# Reading a nanobody interface with HigA, trial by trial

The target was a bacterial HigA family addiction module antidote protein, the antitoxin of a toxin–antitoxin pair.

Target sequence: MRQVRSSNANRTLTRRPTTPGEILSEEFLRPLRMTQKQLADHLGCDVKVVNRIVNGRTSVTAEMALRLAASFRTTPEFWLNAQKAVDLYDARARVRRLPRPLRLAS

Starting nanobody (VHH) sequence: QLQLVESGGGLVQAGGSLRLSCTASGRAHTMGWFRQGPGKEREFVALIFWRTGSTYYADSVKGRFTISRDNAKNTLYLQMNSLKSEDTAVYYCAAAKLSAPLMEDYDYWGKGTRVTVSS

Predicted starting complex, target first:
């Protein structure tokens, strides 16, 4: 008698998506040896704005996505897609049941 | 001096699947896949960052392609599902020692592997 857990376990191991703040900090600021203050000065904003994004306390807005994209030569969608992924992940943890589909007959 | 060798290209019918591999001679901070279709400029397909494992996809392949890596083998993969004729291209593996969200930021390129999707 053998359990089939090994294949199912591989398919169910999902992790919270990396936040845009973590990407900014770990994949851009850290490798470039750039401080949050240096980025904030470049963006023309208070360092607290950058700090809140890095720590995941504030979402990346469309305006900030445009500014990050211009600064790091990404698309704005790069940042917005990362934000969307974490937002949906977090929302799924809060929402236990979803509504059933509507019957959309014409 | 990072060397990249792609493999896994071939002929496949529309709707089919292929998996591309890229073996690297060492570690890179950012790795990605690019492609060049007939008569077109080389375009971004997908990337993965070393530190976080975060991925990003071109809109044209999102939901159909999956980038992944095996750090022990220094190997990058591209799983391509639901292939369409417009996916026909030479696929290139690329790598950078630093963050590389743009094509010009990639320092190392493979020779490419051809994928042909027949209708």
């Amino acid at each position: 008698m053998r359990q089939v857990r090994s294949s199912n376990a591989n398919r169910t191991l999902t992790r919270r998506p990396t936040t845009p703040g973590e990407i900014l900090s770990e994949e851009f600021l850290r490798p470039l040896r750039m401080t949050q203050k240096q980025l904030a000065d470049h963006l023309g904003c208070d360092v607290k704005v950058v700090n809140r994004i890095v720590n995941g306390r504030t979402s990346v807005t469309a305006e900030m996505a445009l500014r990050l994209a211009a600064s790091f030569r990404t698309t704005p969608e790069f940042w917005l897609n990362a934000q969307k992924a974490v937002d949906l992940y977090d929302a799924r943890a809060r929402v236990r049941r979803l509504p059933r589909p509507l019957r959309l007959a014409s | 001096q990072l060397q990249l060798v792609e493999s896994g290209g071939g002929l496949v019918q529309a709707g089919g699947s292929l998996r591309l591999s890229c073996t690297a001679s060492g570690r890179a901070h950012t790795m990605g896949w690019f492609r060049q279709g007939p008569g077109k400029e080389r375009e971004f397909v997908a990337l993965i960052f070393w530190r976080t494992g975060s991925t990003y996809y071109a809109d044209s392949v999102k939901g159909r392609f999956t980038i992944s890596r095996d750090n022990a083998k220094n190997t990058l993969y591209l799983q391509m599902n639901s292939l369409k004729s417009e996916d026909t291209a030479v696929y290139y593996c690329a790598a950078a020692k630093l963050s590389a969200p743009l094509m010009e930021d990639y320092d190392y390129w493979g020779k490419g592997t051809r994928v042909t999707v027949s209708s």

The site on the target combined helical residues, including acidic E26 and E27 and nonpolar I23, F28, P31, L32 and F78, with loop residues T18, R73, T74 and T75. Numbering is sequential along each chain and follows no antibody scheme.

Each trial made substitutions in the best design so far, initially the starting nanobody. All structures and outcomes reflect a computational model's view of the interface, and none was measured in a laboratory.

## Trial 1: F49N + L102H

The F49N + L102H variant was predicted to bind far worse. Binder F49 had rested against target E27, F28 and F78, and binder L102 against target R73. The variant could not be placed reliably, perhaps because small, polar asparagine was a poor partner for the aromatic rings.

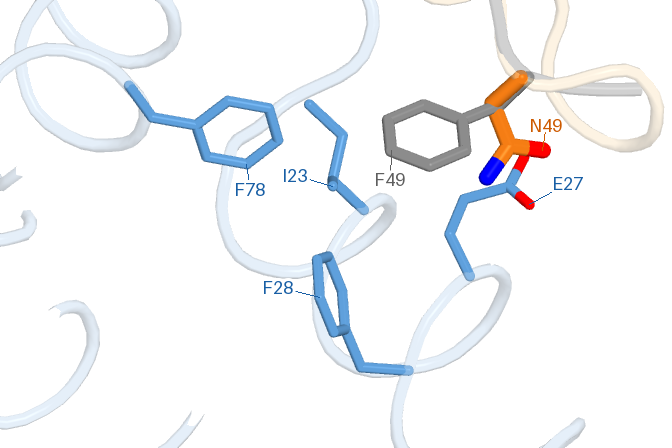
F49N laid onto the earlier pose, with the old side chain gray, the new one orange, and target I23, E27, F28 and F78 blue. These views use one predicted model apiece and draw its polar contacts as dashes; only those that persist from model to model count as bonds in the text.

## Trial 2: H29N + F49D

With H29N + F49D, the complex was expected to form far less readily. Binder H29 had touched target P31, but no dependable pose remained. Aspartate at binder position 49 would put a negative charge beside target E27 and two nonpolar rings, a plausible penalty.

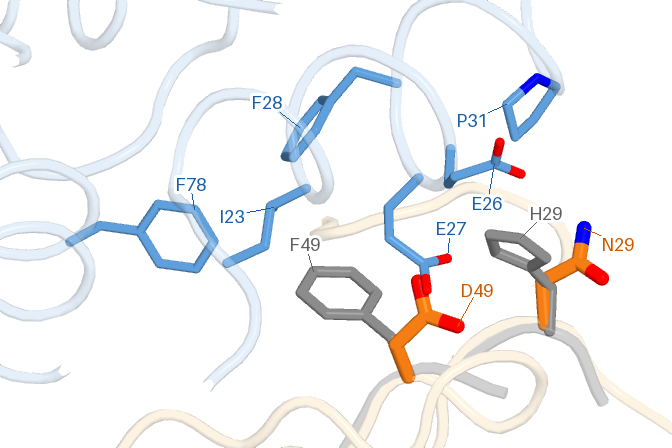
F49D and H29N laid onto the earlier pose, near target E27, F28, P31 and F78.

## Trial 3: T52R + S54L

For T52R + S54L, predicted binding got worse. Binder T52 had hydrogen-bonded to target E27 while fitting against T18 and E26, and binder S54 had met target I23. Arginine might seem suited to these acids, but the new pose was uncertain, and added bulk may have outweighed any attraction.

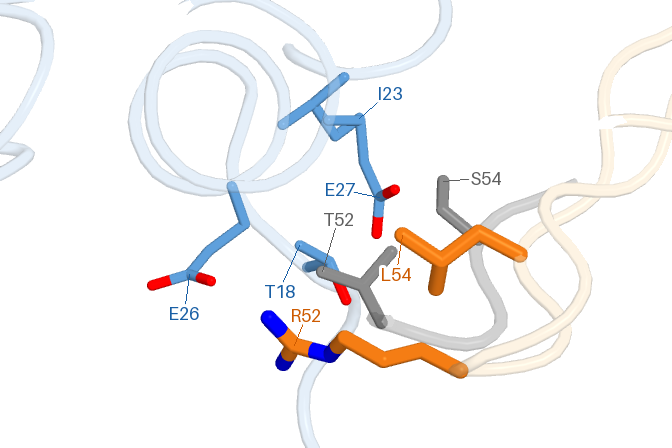
T52R and S54L beside target T18, I23, E26 and E27.

## Trial 4: F49H + G53N

The F49H + G53N variant bound far worse in the prediction, with no trustworthy pose. Histidine kept a ring at binder position 49, though a smaller, more polar one. Binder G53 had only grazed target E27, but losing its backbone flexibility could also have mattered.

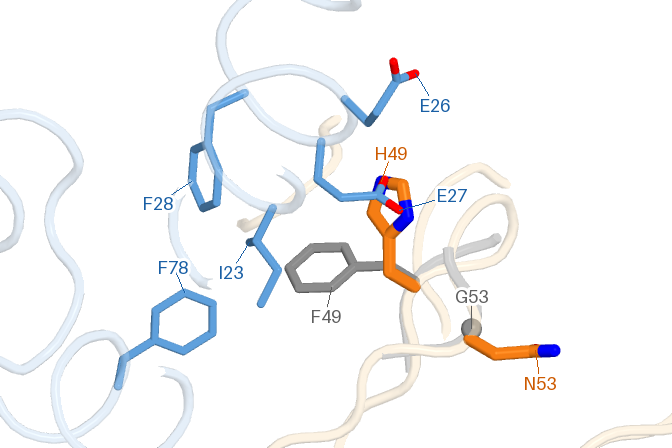
F49H and G53N laid onto the earlier pose, near target E27, F28 and F78.

## Trial 5: L98V + S99D

After L98V + S99D, the complex was predicted to form far less readily. Binder L98 had scarcely reached target P31, whereas binder S99 had touched target F28 and hydrogen-bonded to the E27 backbone. No clear pose emerged, but aspartate would likely be unwelcome so near an acid.

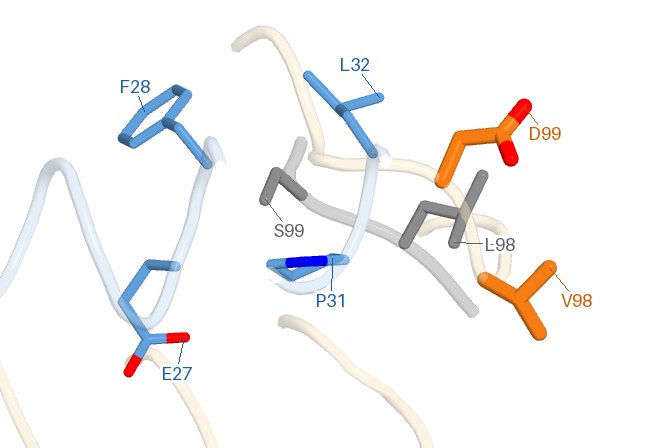
S99D and L98V laid onto the earlier pose, near target E27, F28, P31 and L32.

## Trial 6: Y56R + L102F

When it came to Y56R + L102F, modelled binding got far worse. Binder Y56 had hydrogen-bonded to target T75 and leaned on F78. Charge there, or a rigid ring against target R73, might have disturbed the fit, but the pose was too uncertain to tell.

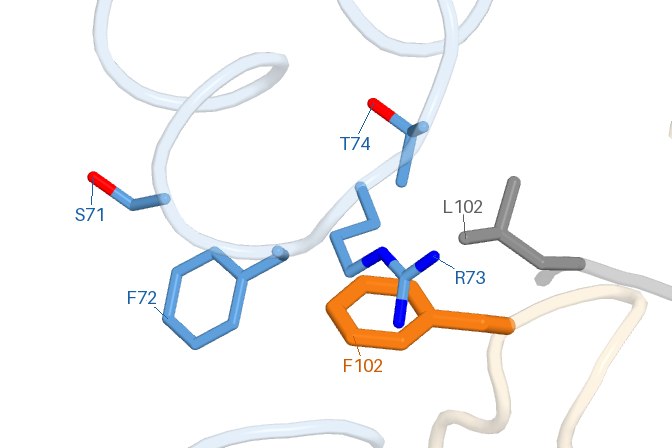
L102F laid onto the earlier pose, near target S71, F72, R73 and T74.

## Trial 7: Y56I + L102E

The Y56I + L102E variant was computed to bind far worse. Isoleucine lacked the hydroxyl that had reached target T75, while glutamate could in principle pair with target R73. Without a reliable pose, neither substitution could be singled out.

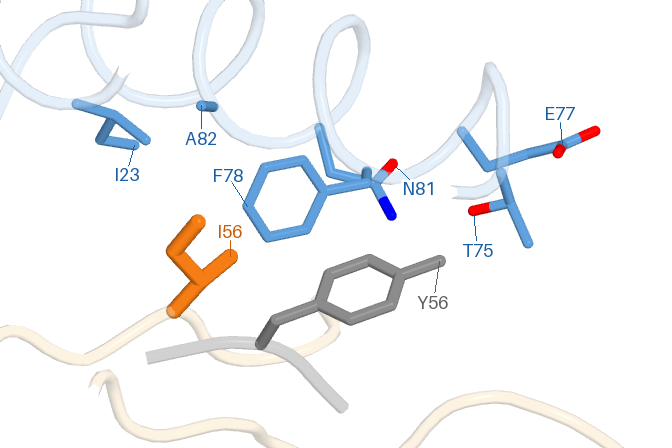
Y56I beside target T75, E77, F78 and N81.

## Trial 8: T52I + S54R

With T52I + S54R, the modelled complex formed far less readily, and its geometry was unresolved. Isoleucine kept threonine's branching but could offer target E27 no side-chain hydrogen bond. Arginine may also have been too long for the space by target I23.

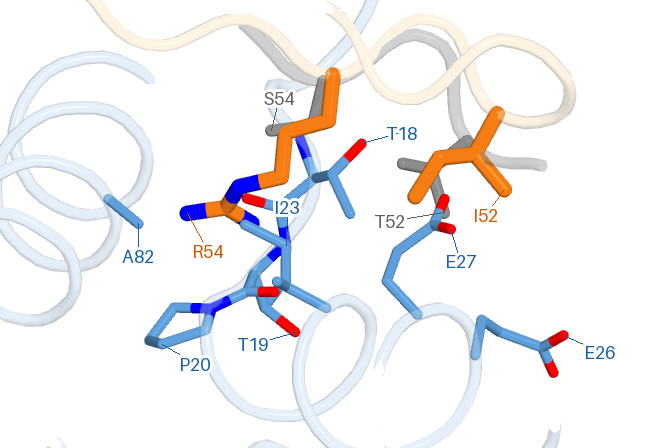
T52I and S54R laid onto the earlier pose, near target T18, I23, E26 and E27.

## Trial 9: T52F + S99E

As for T52F + S99E, predicted binding got far worse, leaving the starting nanobody as the best design so far. Both original residues had hydrogen-bonded to target E27. A bulky ring and a like charge around that glutamate could explain why no convincing pose appeared.

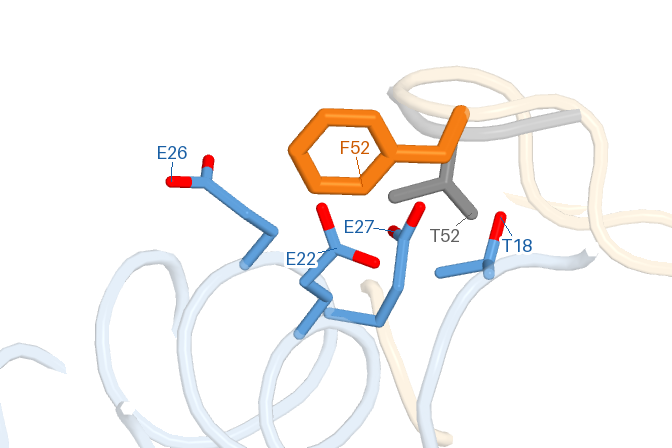
T52F laid onto the earlier pose, near target T18, E22, E26 and E27.

## Trial 10: S54A + S99P

The S54A + S99P variant was predicted to bind far better and was carried forward. Binder A54 touched target T18 as well as I23. Binder P99 gave up serine's hydrogen bond but lay against target F28 and L32, while binder H29 now bonded to the target E27 backbone. Compact nonpolar side chains probably suited both spots, and proline may have stiffened its loop.

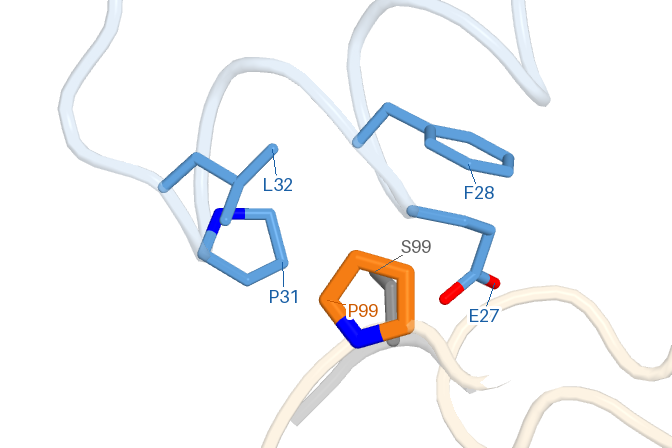
S99P beside target E27, F28, P31 and L32.

## Trial 11: T52N + P101Q

After T52N + P101Q, the complex was expected to form far more readily, and both substitutions were kept. Binder P101 had touched only target T74. In a shifted pose, Q101 also reached target F78 and hydrogen-bonded to the backbone and side chain of T75. Binder N52 lost contact with target T18 and a hydrogen bond to E27, so the contacts hinted at glutamine's reach as the benefit, though it was not tested alone.

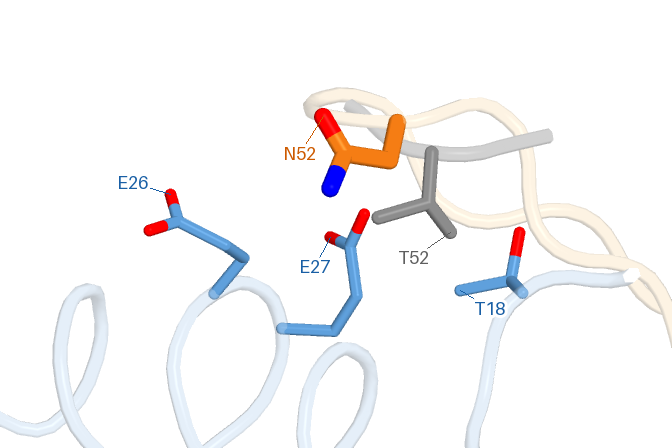
T52N beside target T18, E26 and E27.

## Trial 12: F49I + D105N

For F49I + D105N, computed binding got far worse, with no credible pose. Isoleucine was nonpolar but offered target F28 and F78 no flat ring. Asparagine removed the charge behind binder D105's salt bridge with target R73. Either loss could have been responsible.

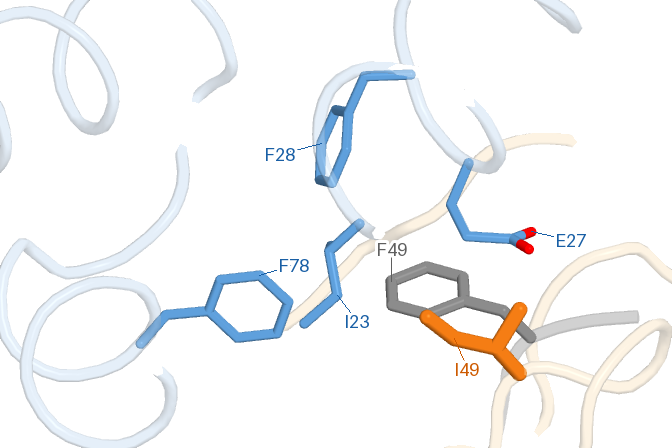
F49I beside target I23, E27, F28 and F78.

## Trial 13: Q101I + L102Y

The Q101I + L102Y variant was modelled as binding far worse. Isoleucine could not reproduce glutamine's hydrogen bonds to target T75, and tyrosine may have crowded target R73. The binder's placement was too doubtful to confirm either explanation.

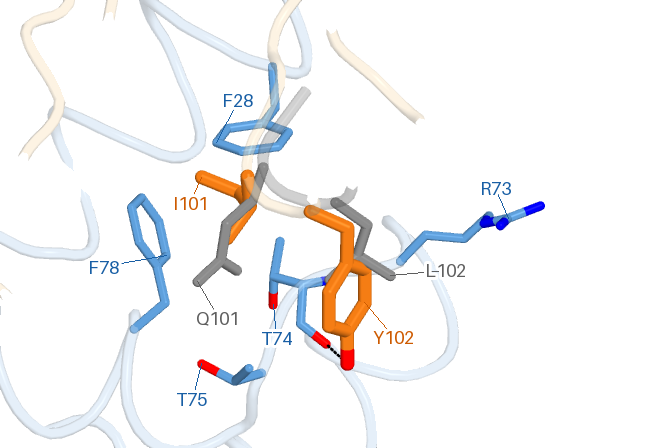
Q101I and L102Y beside target R73, T74, T75 and F78.

## Trial 14: R51I + A54S

With R51I + A54S, the complex was predicted to form about as readily, and the pair was not adopted. Binder I51 still touched target E26 but lost arginine's salt bridge and hydrogen bond to it. Removing a positive charge near target R30 may have compensated, as may binder S54's new hydrogen bond to target T18.

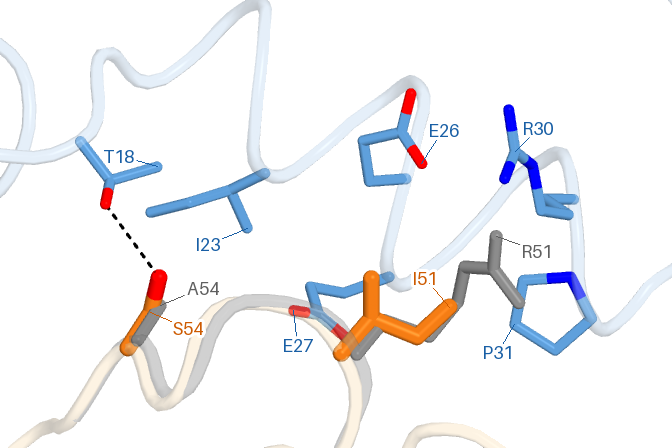
R51I and A54S beside target T18, I23, E26, E27 and R30.

## Trial 15: H29N + Q101V

When it came to H29N + Q101V, predicted binding got worse. In a shifted pose, binder N29 lost histidine's hydrogen bonds to target E27. Binder V101 stayed against target T74 and F78 but no longer bonded to T75. These missing polar links plausibly explained the decline.

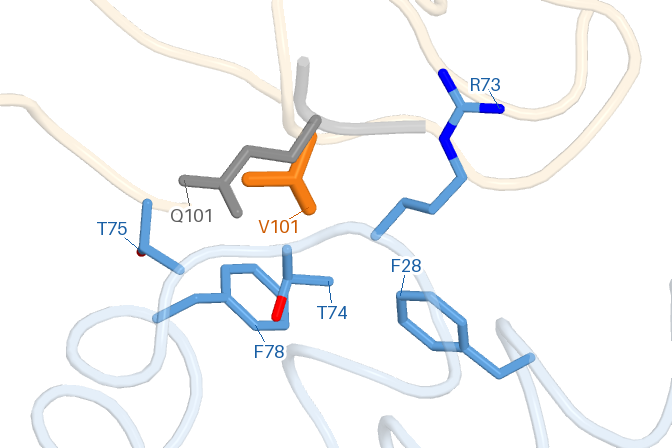
Q101V beside target T74, T75 and F78.

## Trial 16: H29L + A54L

The H29L + A54L variant was expected to bind worse. Binder L29 only brushed target P31 and made no hydrogen bonds to E27. Binder L54 retained alanine's partners, target T18 and I23, but the pose moved and binder R51 lost its backbone bond to target E27, possibly to accommodate the extra bulk.

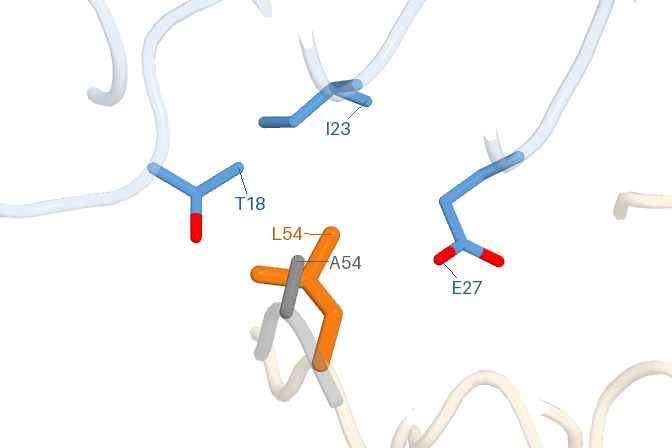
A54L beside target T18, I23 and E27.

## Trial 17: Y56A + L102I

After Y56A + L102I, the modelled complex formed about as readily, and the best design so far stood. Binder A56 lost target N81 but kept F78, and binder I102 still met target R73. As the pose shifted, binder L47 reached target F78 and binder N52 gained a bond to target E27, perhaps offsetting the missing ring and hydrogen bonds lost by binder R51.

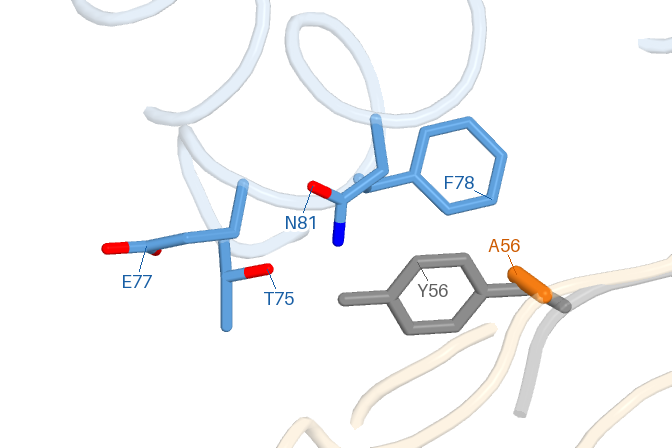
Y56A beside target T75, E77, F78 and N81.

## Trial 18: A54S + D105Y

As for A54S + D105Y, computed binding got far worse. Binder S54 made only glancing contact with target T18 and I23, while binder Y105 touched target R73 without a salt bridge. Since A54S had been tolerated alongside R51I, the lost charge pair seemed the likelier cause, though it was not isolated.

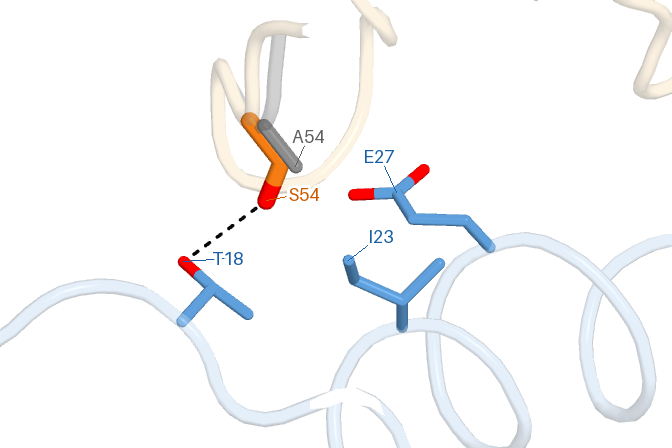
A54S beside target T18, I23 and E27.

## Trial 19: W50G + N52T

The W50G + N52T variant was predicted to bind better and was kept. Restored binder T52 regained contact with target T18 and its side-chain hydrogen bond to E27, and binder E104 gained a salt bridge with target R73. Binder position 50 hardly touched target E27 before or after, so its contacts did not explain any contribution.

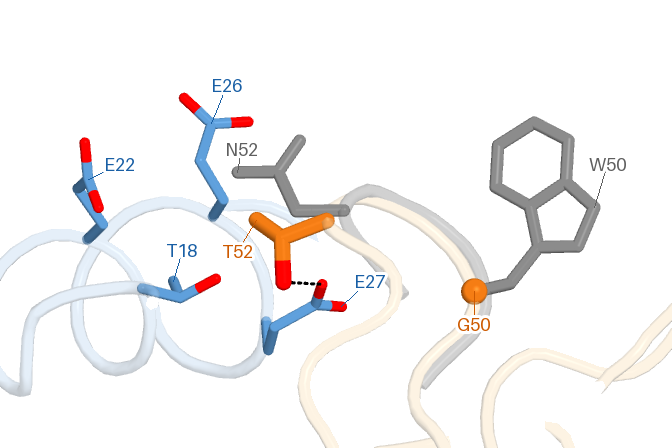
N52T and W50G beside target T18, E22, E26 and E27.

## What this target wants from a binder

The best design overall came from trial 19. It carried W50G + S54A + S99P + P101Q and was predicted to bind far better than the start, with a confidently modelled interface.

Final sequence: QLQLVESGGGLVQAGGSLRLSCTASGRAHTMGWFRQGPGKEREFVALIFGRTGATYYADSVKGRFTISRDNAKNTLYLQMNSLKSEDTAVYYCAAAKLPAQLMEDYDYWGKGTRVTVSS

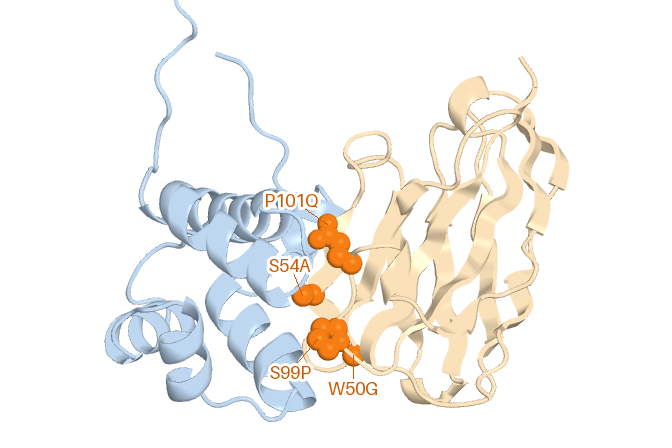
The final complex, with the target pale blue, the binder pale orange and side chains differing from the start as orange spheres.

Because substitutions came in pairs, preferences at single positions remain inferences. The predictions favored surrounding target E27 with hydrogen bonds from binder H29, T52 and the R51 backbone. They also favored close nonpolar fits: aromatic binder F49 against target F28 and F78, binder P99 against target F28 and L32, and small binder A54 against target T18 and I23.

Along the target's R73–T75 loop, the predictions favored glutamine at binder position 101 to bond with T75, with an aliphatic residue at 102 and acids at 104 and 105 to meet R73. Binder positions 51 and 56 appeared more forgiving, accepting isoleucine and alanine respectively.

The changes to avoid, as far as the predictions showed, were replacing binder F49 or H29, putting bulky residues at 52 or 54, acids at 99 or rings at 102, and removing the amide at 101 or the charge at 105.